Engineer: This site on Lawsonella electron transfer flavoprotein subunit beta mixes charged side chains with exposed hydrophobic ones. How does a nanobody accommodate both?

The target is: MSATVVLVKQVPDYETDNSLTDDFRLNRESVDKILDETNEHAVEAAVQLNDVLEIPHEIIALTMGPASAVEALRRAMAMGADRGIHICDDALVGSDAIQTGWVLANALGHIADTKLVICGDQSSDSGAGTVPAIIAEYLGIPALTSVHSLIVEPDGTLNAERATDGFTYHLSADMPALVSVTETMNEPRFPSFKGIMAAKKKEVTEWSLADIGVLPNQVGQTGAGTVVVNTTERPAKQQGEVFADNGDGAQRIMDYLVSEKLV

The starting nanobody is: EVQLVESGGGVVQPGRSLRLSCAASGFKKSRYADHWVRQAPGKGLEWIGNIDYNGNKDYNPSLKSLVTISRDDSTNTLYLQMNSLRAEDTAIYYCARTDDYRHSAFEIYWGKGTLVTVSS

Backbone model:
Amino acid sequence: MSATVVLVKQVPDYETDNSLTDDFRLNRESVDKILDETNEHAVEAAVQLNDVLEIPHEIIALTMGPASAVEALRRAMAMGADRGIHICDDALVGSDAIQTGWVLANALGHIADTKLVICGDQSSDSGAGTVPAIIAEYLGIPALTSVHSLIVEPDGTLNAERATDGFTYHLSADMPALVSVTETMNEPRFPSFKGIMAAKKKEVTEWSLADIGVLPNQVGQTGAGTVVVNTTERPAKQQGEVFADNGDGAQRIMDYLVSEKLV
Amino acid sequence: EVQLVESGGGVVQPGRSLRLSCAASGFKKSRYADHWVRQAPGKGLEWIGNIDYNGNKDYNPSLKSLVTISRDDSTNTLYLQMNSLRAEDTAIYYCARTDDYRHSAFEIYWGKGTLVTVSS
Repeated sequence: MSATVVLVKQVPDYETDNSLTDDFRLNRESVDKILDETNEHAVEAAVQLNDVLEIPHEIIALTMGPASAVEALRRAMAMGADRGIHICDDALVGSDAIQTGWVLANALGHIADTKLVICGDQSSDSGAGTVPAIIAEYLGIPALTSVHSLIVEPDGTLNAERATDGFTYHLSADMPALVSVTETMNEPRFPSFKGIMAAKKKEVTEWSLADIGVLPNQVGQTGAGTVVVNTTERPAKQQGEVFADNGDGAQRIMDYLVSEKLV
Repeated sequence: EVQLVESGGGVVQPGRSLRLSCAASGFKKSRYADHWVRQAPGKGLEWIGNIDYNGNKDYNPSLKSLVTISRDDSTNTLYLQMNSLRAEDTAIYYCARTDDYRHSAFEIYWGKGTLVTVSS
């Protein structure tokens, strides 16, 4: 079954944690928001797309975070996602945007027949705004970013529009593709009572780093900012080892993954 | 502390009308919907209808002609008007709030329920 994967992020609880201002700088660098308002628009976009597809996709909500991140998946499932995948591993604490993109790309590679990846467009105040591009580069798929309109043609071609600086840009790509959506894309539906009750029973699959082939030293504080590439005597693709490099590590890792994952 | 308290239940004769109330307290401002749900003896939960934070109403089609939901926002009180009651309307009536608190997960809060018995 073809899949649309929606990336969701948990939102920090600013209203009940008054100590956040005391630790603000440190906590903001280490914590991604989960299921913020733009993620609602991403879920709605996936649901609306299924209304026009001849064969609907399975809508899979995907999140990375602690055990509490399952709440973001339950919310997405109440809004129309069919199931959730939760990436949870203690080694992920302190991951930066490059490491986050690496983990999500590997998880996406373990989801069969992914035709579309949809996420919310992020503001410039966090590294989350670069994560969609990092994922697309790792997967070797086109990225249609910050779009407010998305149409799928009968042949599977995506047509999108991005409005910026008084211009409208018309974008096109073949699936599989990644799309990031703005809050003007749609108006997310408030889920029905039955939908909320059903979401509590929908499947959530737990994945560790081992389940998606990610080494603990590639993520978290241990791997953050590492610029040393330790190549083995053999090609790294056969060994499964990946290392960040010289300030352009995301680009280097991206090039390596594309070469290893050619059809 | 969030709380939903139903009142107005009791014994009523067939053909009569009854108005149930649900007082909500302790909730923070949010997007939400208030619902009436009933459970007849030996049956599952039956959704009656709702009114959301904007005042939009929706009803179970099978009950639409028999019930009216309203809310007094100044007292945060939800109402269920039931007309032409029948023995099959005997049930425990619950109010519930589906609360979109902080966009993490939708929360469902339940009242304790009030018993309505329709009997000759």

Analyst: The structures and binding effects are all predictions, so experiments might show something different. Numbering runs sequentially along each chain.

Engineer: For the first trial, should I worry that Ser104Trp/Phe106Leu might wreck binding?

Analyst: Yes, predicted binding is far worse. In the binder's CDR3 loop, Ser104 only grazes the target, while Phe106 nestles among target Arg75, Ala78, Met79, Phe190, Pro191 and Ile196. The variant cannot be placed reliably, and either replacement could be responsible.

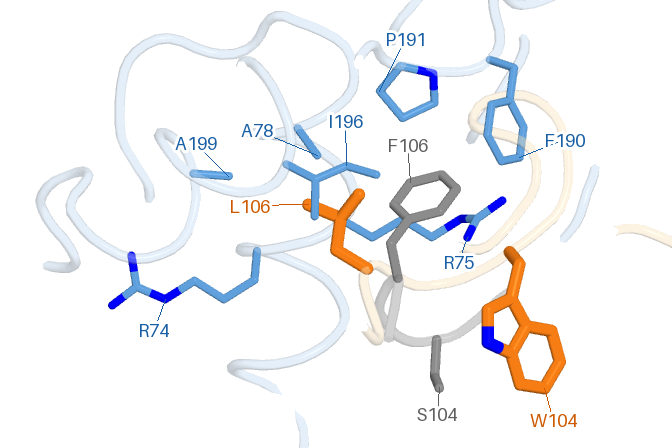
Ser104Trp/Phe106Leu is overlaid on the earlier pose near target Arg75 and Phe190, with old side chains gray, new ones orange and target residues blue. In every panel, a dashed line is a polar contact in that particular model; the description keeps to bonds found in a majority of the models.

Engineer: Will His103Leu bind worse?

Analyst: Yes, far worse in the prediction. His103 hydrogen-bonds to target Glu40 and Arg75, which leucine's side chain cannot do. That may explain the loss, though the new pose is uncertain.

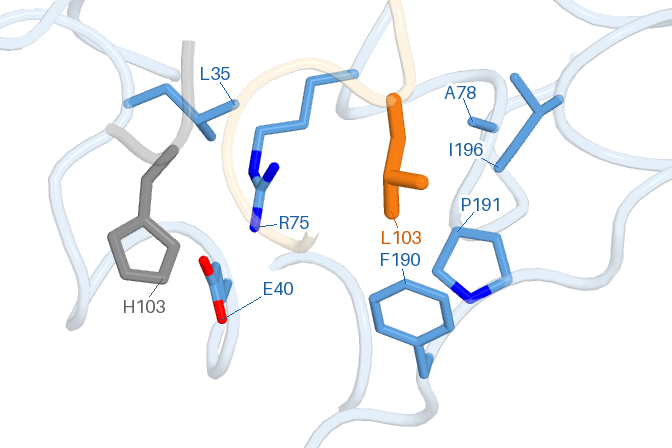
His103Leu is overlaid on the earlier pose near target Glu40 and Arg75.

Engineer: Imagine changing only Tyr32Phe. How does affinity compare?

Analyst: Predicted affinity is comparable. Either ring in CDR1 just brushes target Phe190, so the hydroxyl seems dispensable. The starting design remains the reference.

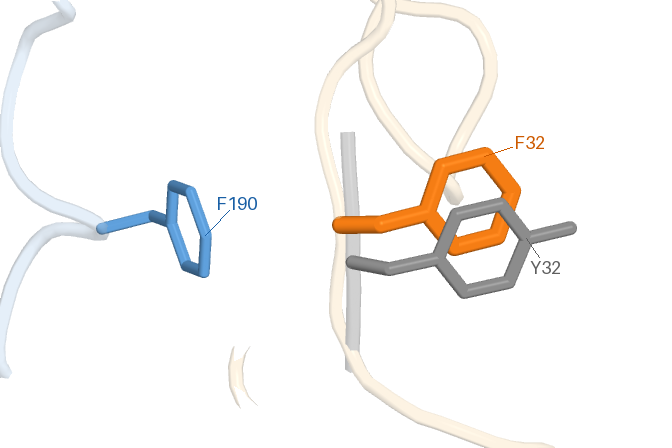
Tyr32Phe is shown beside target Phe190.

Engineer: Would Thr98Ile/Ser104Arg destabilise the complex?

Analyst: No, it is predicted to be far more stable, and becomes the reference. Thr98 touches target Phe193 and Ile196, whereas the more hydrophobic isoleucine meets target Phe190 and Ile196. Arg104 turns a marginal position into a salt bridge with target Asp32 and a backbone hydrogen bond with target Arg75. Binder Tyr53 also gains target Phe190, and binder His103 bonds to target Glu37. Neither replacement can take sole credit.

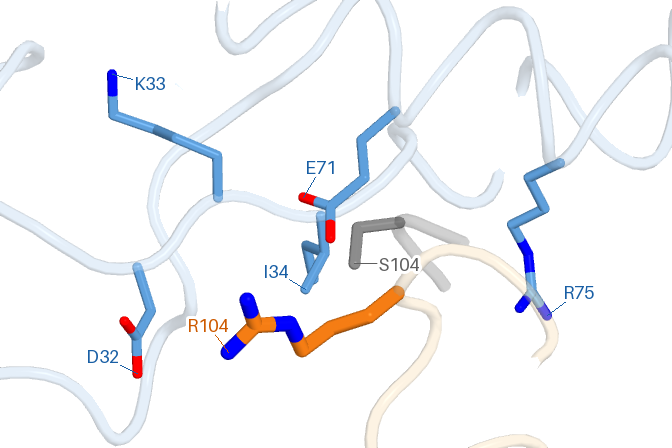
Ser104Arg is shown with target Asp32, Glu71 and Arg75.

Engineer: What would you expect from Ala33Tyr/Asp100Tyr?

Analyst: Expect weaker binding. Both positions still touch target Phe190, but neutral tyrosine gives up Asp100's salt bridge to target Arg75, a plausible part of the cost.

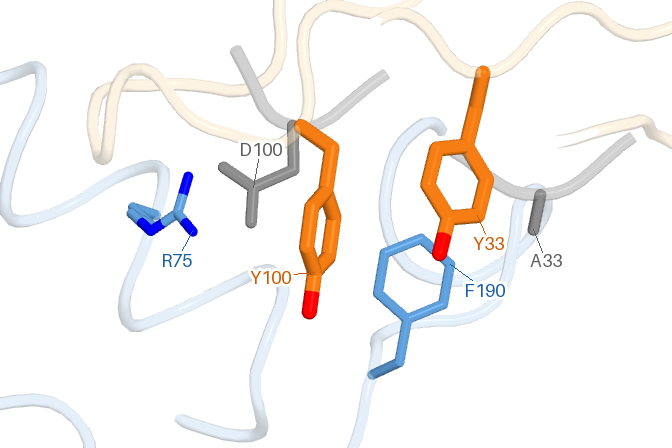
Ala33Tyr/Asp100Tyr is shown with target Arg75 and Phe190.

Engineer: Should I be worried about Asp100Ser?

Analyst: Yes, binding is predicted to worsen greatly. Serine retains target Phe190 and makes a backbone hydrogen bond with target Arg75, apparently a poor substitute for the salt bridge. Binder Tyr53 and Ile98 also lose target Phe190.

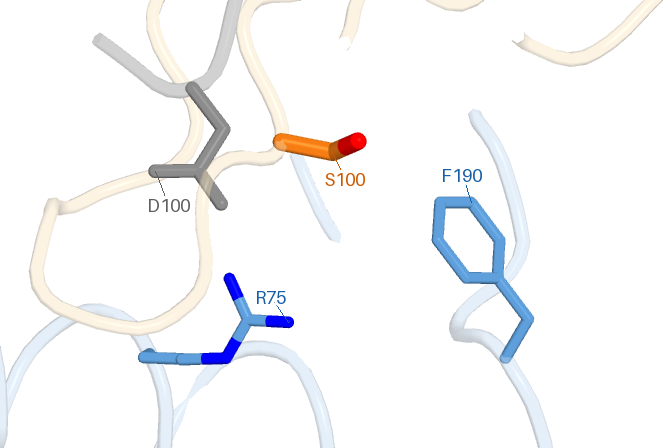
Asp100Ser appears near target Arg75 and Phe190, with the old binder overlaid on the new pose.

Engineer: Is Ile98Met going to bind worse?

Analyst: Yes, the modelled loss is large. Methionine keeps target Ile196 but trades Phe190 for Phe193. Binder Arg102 also loses its bridge to target Glu15, and binder His103 its hydrogen bond to target Glu37. Perhaps the shape at 98 helps position the whole loop.

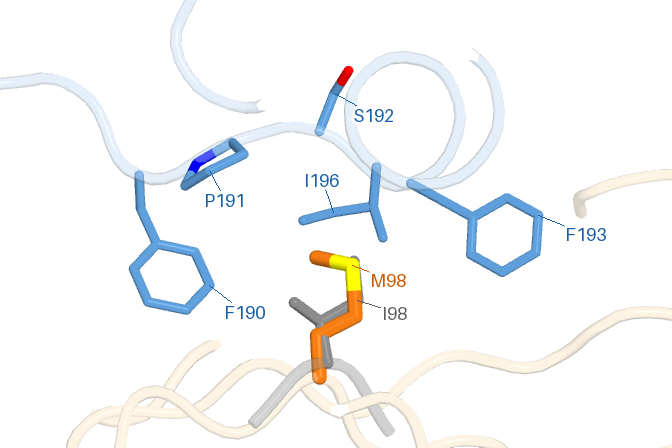
Ile98Met is shown with target Phe190, Phe193 and Ile196.

Engineer: Suppose the only difference is Arg104Asp. Where does affinity land?

Analyst: Far below the reference, as computed. Arg104 pairs with target Asp32, so reversing the charge probably swaps attraction for repulsion. No dependable pose confirms this.

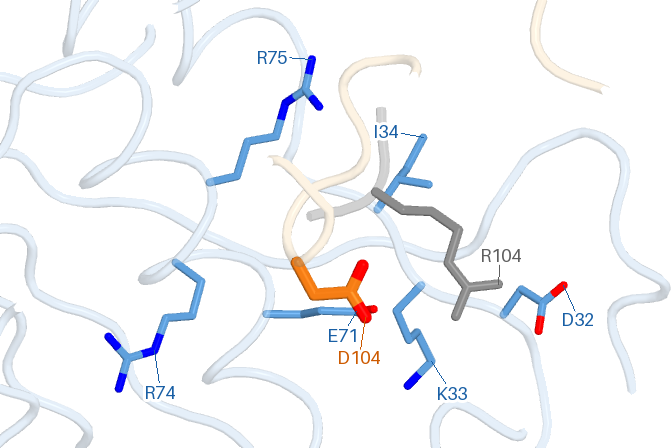
Arg104Asp is overlaid on the earlier pose near target Asp32 and Glu71.

Engineer: Would you expect Arg31Glu to destabilise the complex?

Analyst: Yes, it is predicted to be less stable. Arg31 lies near target Arg75, so an acid looks attractive, but glutamate forms no bridge. It only skims target Phe190, which arginine rests against, and binder Tyr53 loses that ring too. The packing seems to outweigh the repulsion.

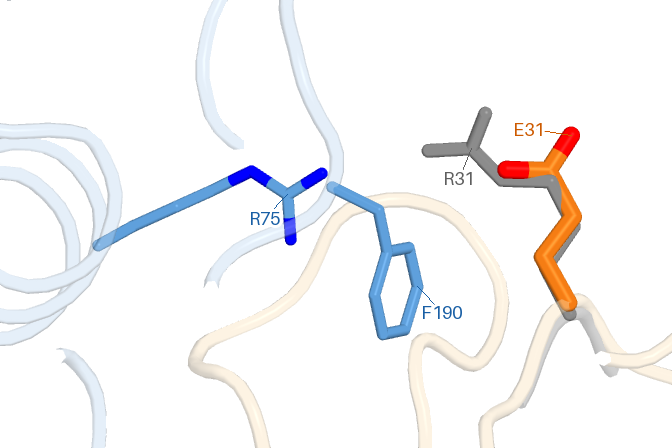
Arg31Glu is shown with target Arg75 and Phe190.

Engineer: What should happen with Ile108Leu?

Analyst: Expect stronger binding, and this becomes the reference. Both isomers contact target Phe193 and Ile196, while binder Arg102 gains a contact with target Thr16. Leucine's branching may fit better, but the contacts don't clearly explain the gain.

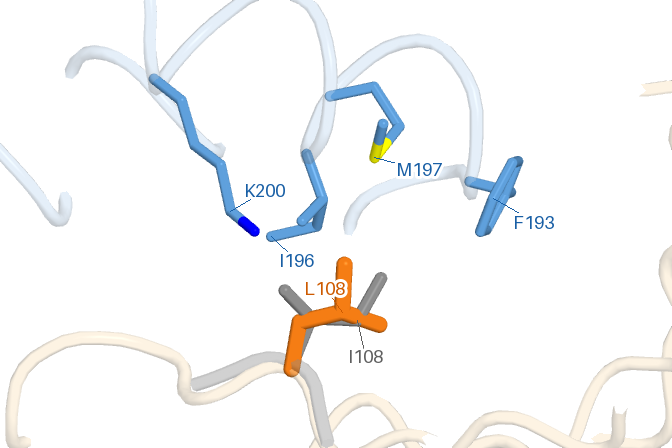
Ile108Leu is shown with target Phe193 and Ile196.

Engineer: I'm worried Arg31Met/Arg102His might hurt binding. Should I be?

Analyst: Yes, predicted binding weakens. Arg102 bridges to target Asp13 and Glu15, while the shorter, mostly neutral histidine merely touches the latter. Met31 also loses most of arginine's contact with target Phe190, so both replacements may contribute.

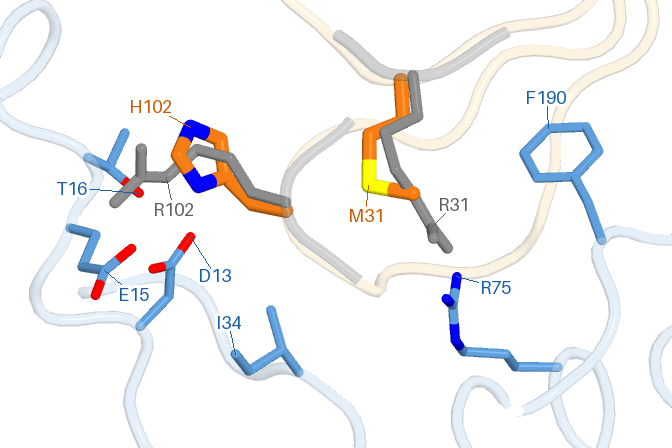
Arg31Met/Arg102His is shown with target Asp13, Glu15 and Phe190.

Engineer: Does Ile98Leu bind worse?

Analyst: Yes, it is predicted to. Leucine keeps target Phe190 and Ile196 and even adds Pro191, so the contacts leave this unexplained. Together with the methionine trial, it suggests a preference for isoleucine's branching near the backbone.

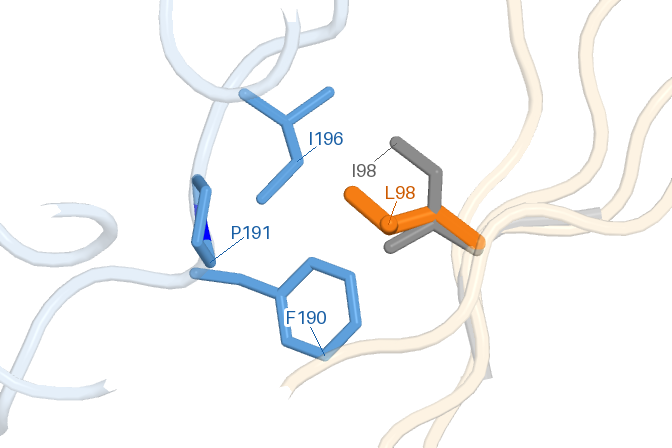
Ile98Leu appears near target Phe190, Pro191 and Ile196, with the old binder overlaid on the new pose.

Engineer: Picture the reference with His103Arg/Phe106Tyr. How does it compare?

Analyst: Computed affinity is lower. Arg103 replaces histidine's hydrogen bonds to target Glu37 and Glu40 with salt bridges, but brings positive charge beside target Arg75. Tyr106 hydrogen-bonds to that arginine and loses target Met79. Repulsion or lost packing could outweigh the new bonds.

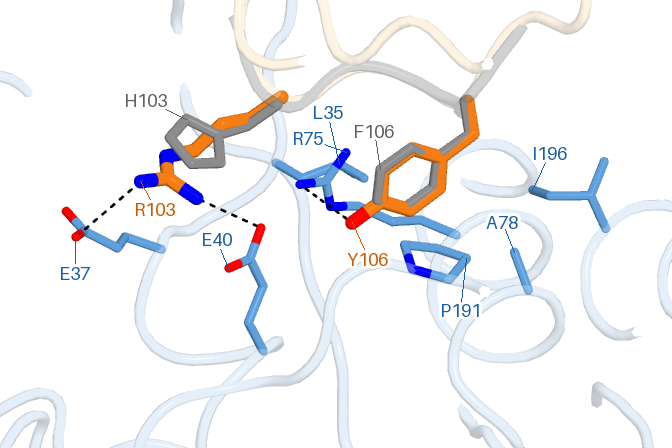
His103Arg/Phe106Tyr is shown with target Glu37, Glu40 and Arg75.

Engineer: Would His103Phe/Phe106Pro make the complex less stable?

Analyst: Yes, far less in the prediction. Phe103 keeps the backbone bond to target Leu35 but lacks histidine's side-chain hydrogen bonds. Pro106 loses target Arg75, Met79 and Phe190, and binder Arg102 loses both salt bridges. This trial cannot separate the two replacements.

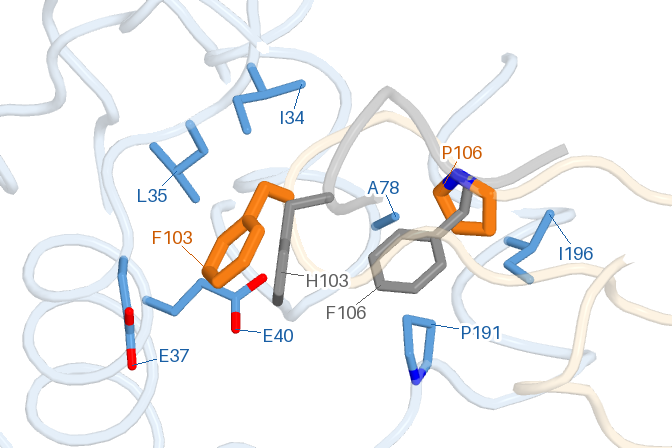
His103Phe/Phe106Pro is shown with target Leu35, Glu40 and Ala78.

Engineer: What do you expect of His103Val?

Analyst: Expect weaker binding. Valine leaves histidine's hydrogen-bond network and touches target Val11 instead, while binder Arg102 loses its bridge to target Glu15. Histidine can both donate and accept hydrogen bonds, which probably suits a spot between acids and an arginine.

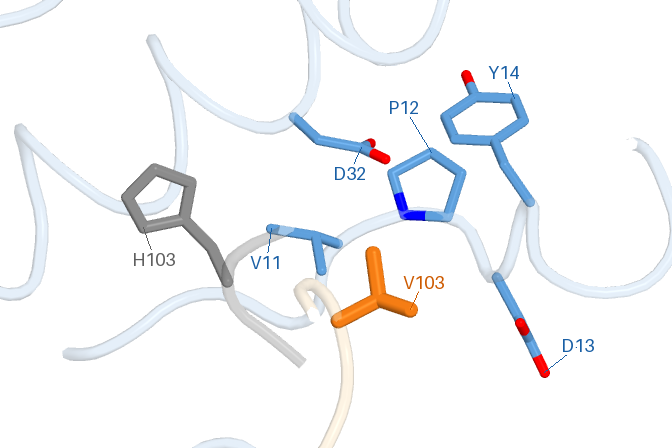
His103Val appears near target Val11 and Asp13, with the old binder overlaid on the new pose.

Engineer: Is Asp100Tyr/Arg104Tyr cause for worry?

Analyst: Yes, predicted binding falls sharply. The salt bridges to target Arg75 and Asp32 disappear and the binder shifts. Tyr100 meets target Phe190 and Pro191, and Tyr104 meets target Glu40 and Pro188, apparently without compensating.

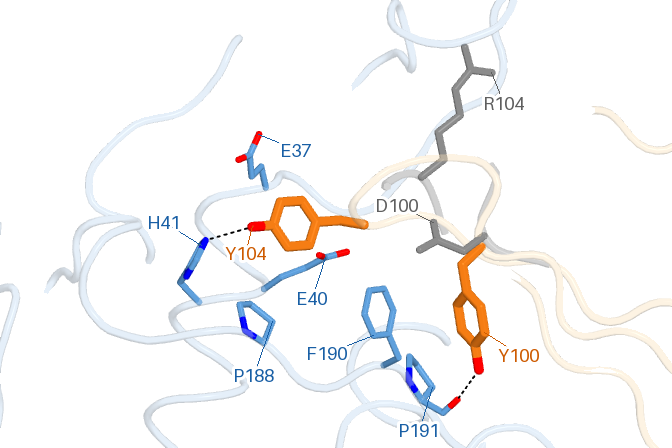
Asp100Tyr/Arg104Tyr appears near target Glu40, Pro188 and Pro191, with the old binder overlaid on the new pose.

Engineer: Which design comes out best?

Analyst: The one carrying Thr98Ile/Ser104Arg/Ile108Leu, predicted to bind far better than the start.

Its sequence is: EVQLVESGGGVVQPGRSLRLSCAASGFKKSRYADHWVRQAPGKGLEWIGNIDYNGNKDYNPSLKSLVTISRDDSTNTLYLQMNSLRAEDTAIYYCARIDDYRHRAFELYWGKGTLVTVSS

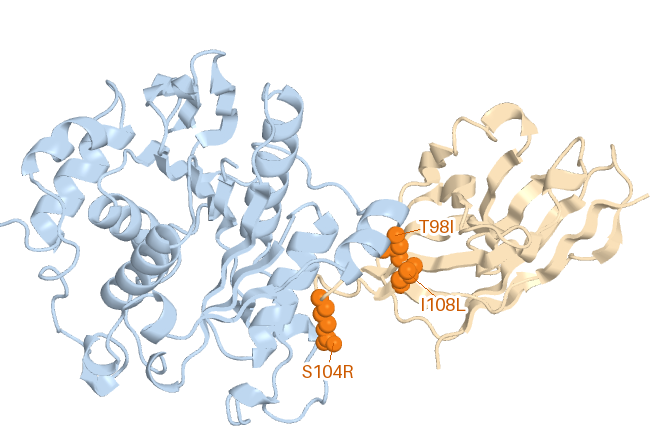
The final complex shows the target pale blue, the binder pale orange and Thr98Ile/Ser104Arg/Ile108Leu as orange spheres.

Engineer: So what does this target want from a binder?

Analyst: The predictions favor hydrophobic cover for target Phe190, Phe193 and Ile196. The binder supplies isoleucine at 98, phenylalanine at 106 and leucine at 108, with its Arg31 against target Phe190 and its His35, Val37, Trp47 and Trp110 around target Phe193.

They also favor matched polar partners: binder Asp100 for target Arg75, binder Arg102 for target Asp13 and Glu15, binder Arg104 for target Asp32, and binder His103 among target Glu37, Glu40 and Arg75. Evidence for 102 and 106 is less direct, since they change only in pairs.

On the binder, they disfavor removing those charges, putting hydrophobic residues at 103 or glutamate at 31, and treating similar side chains as interchangeable: leucine in place of isoleucine helps at 108 but hurts at 98.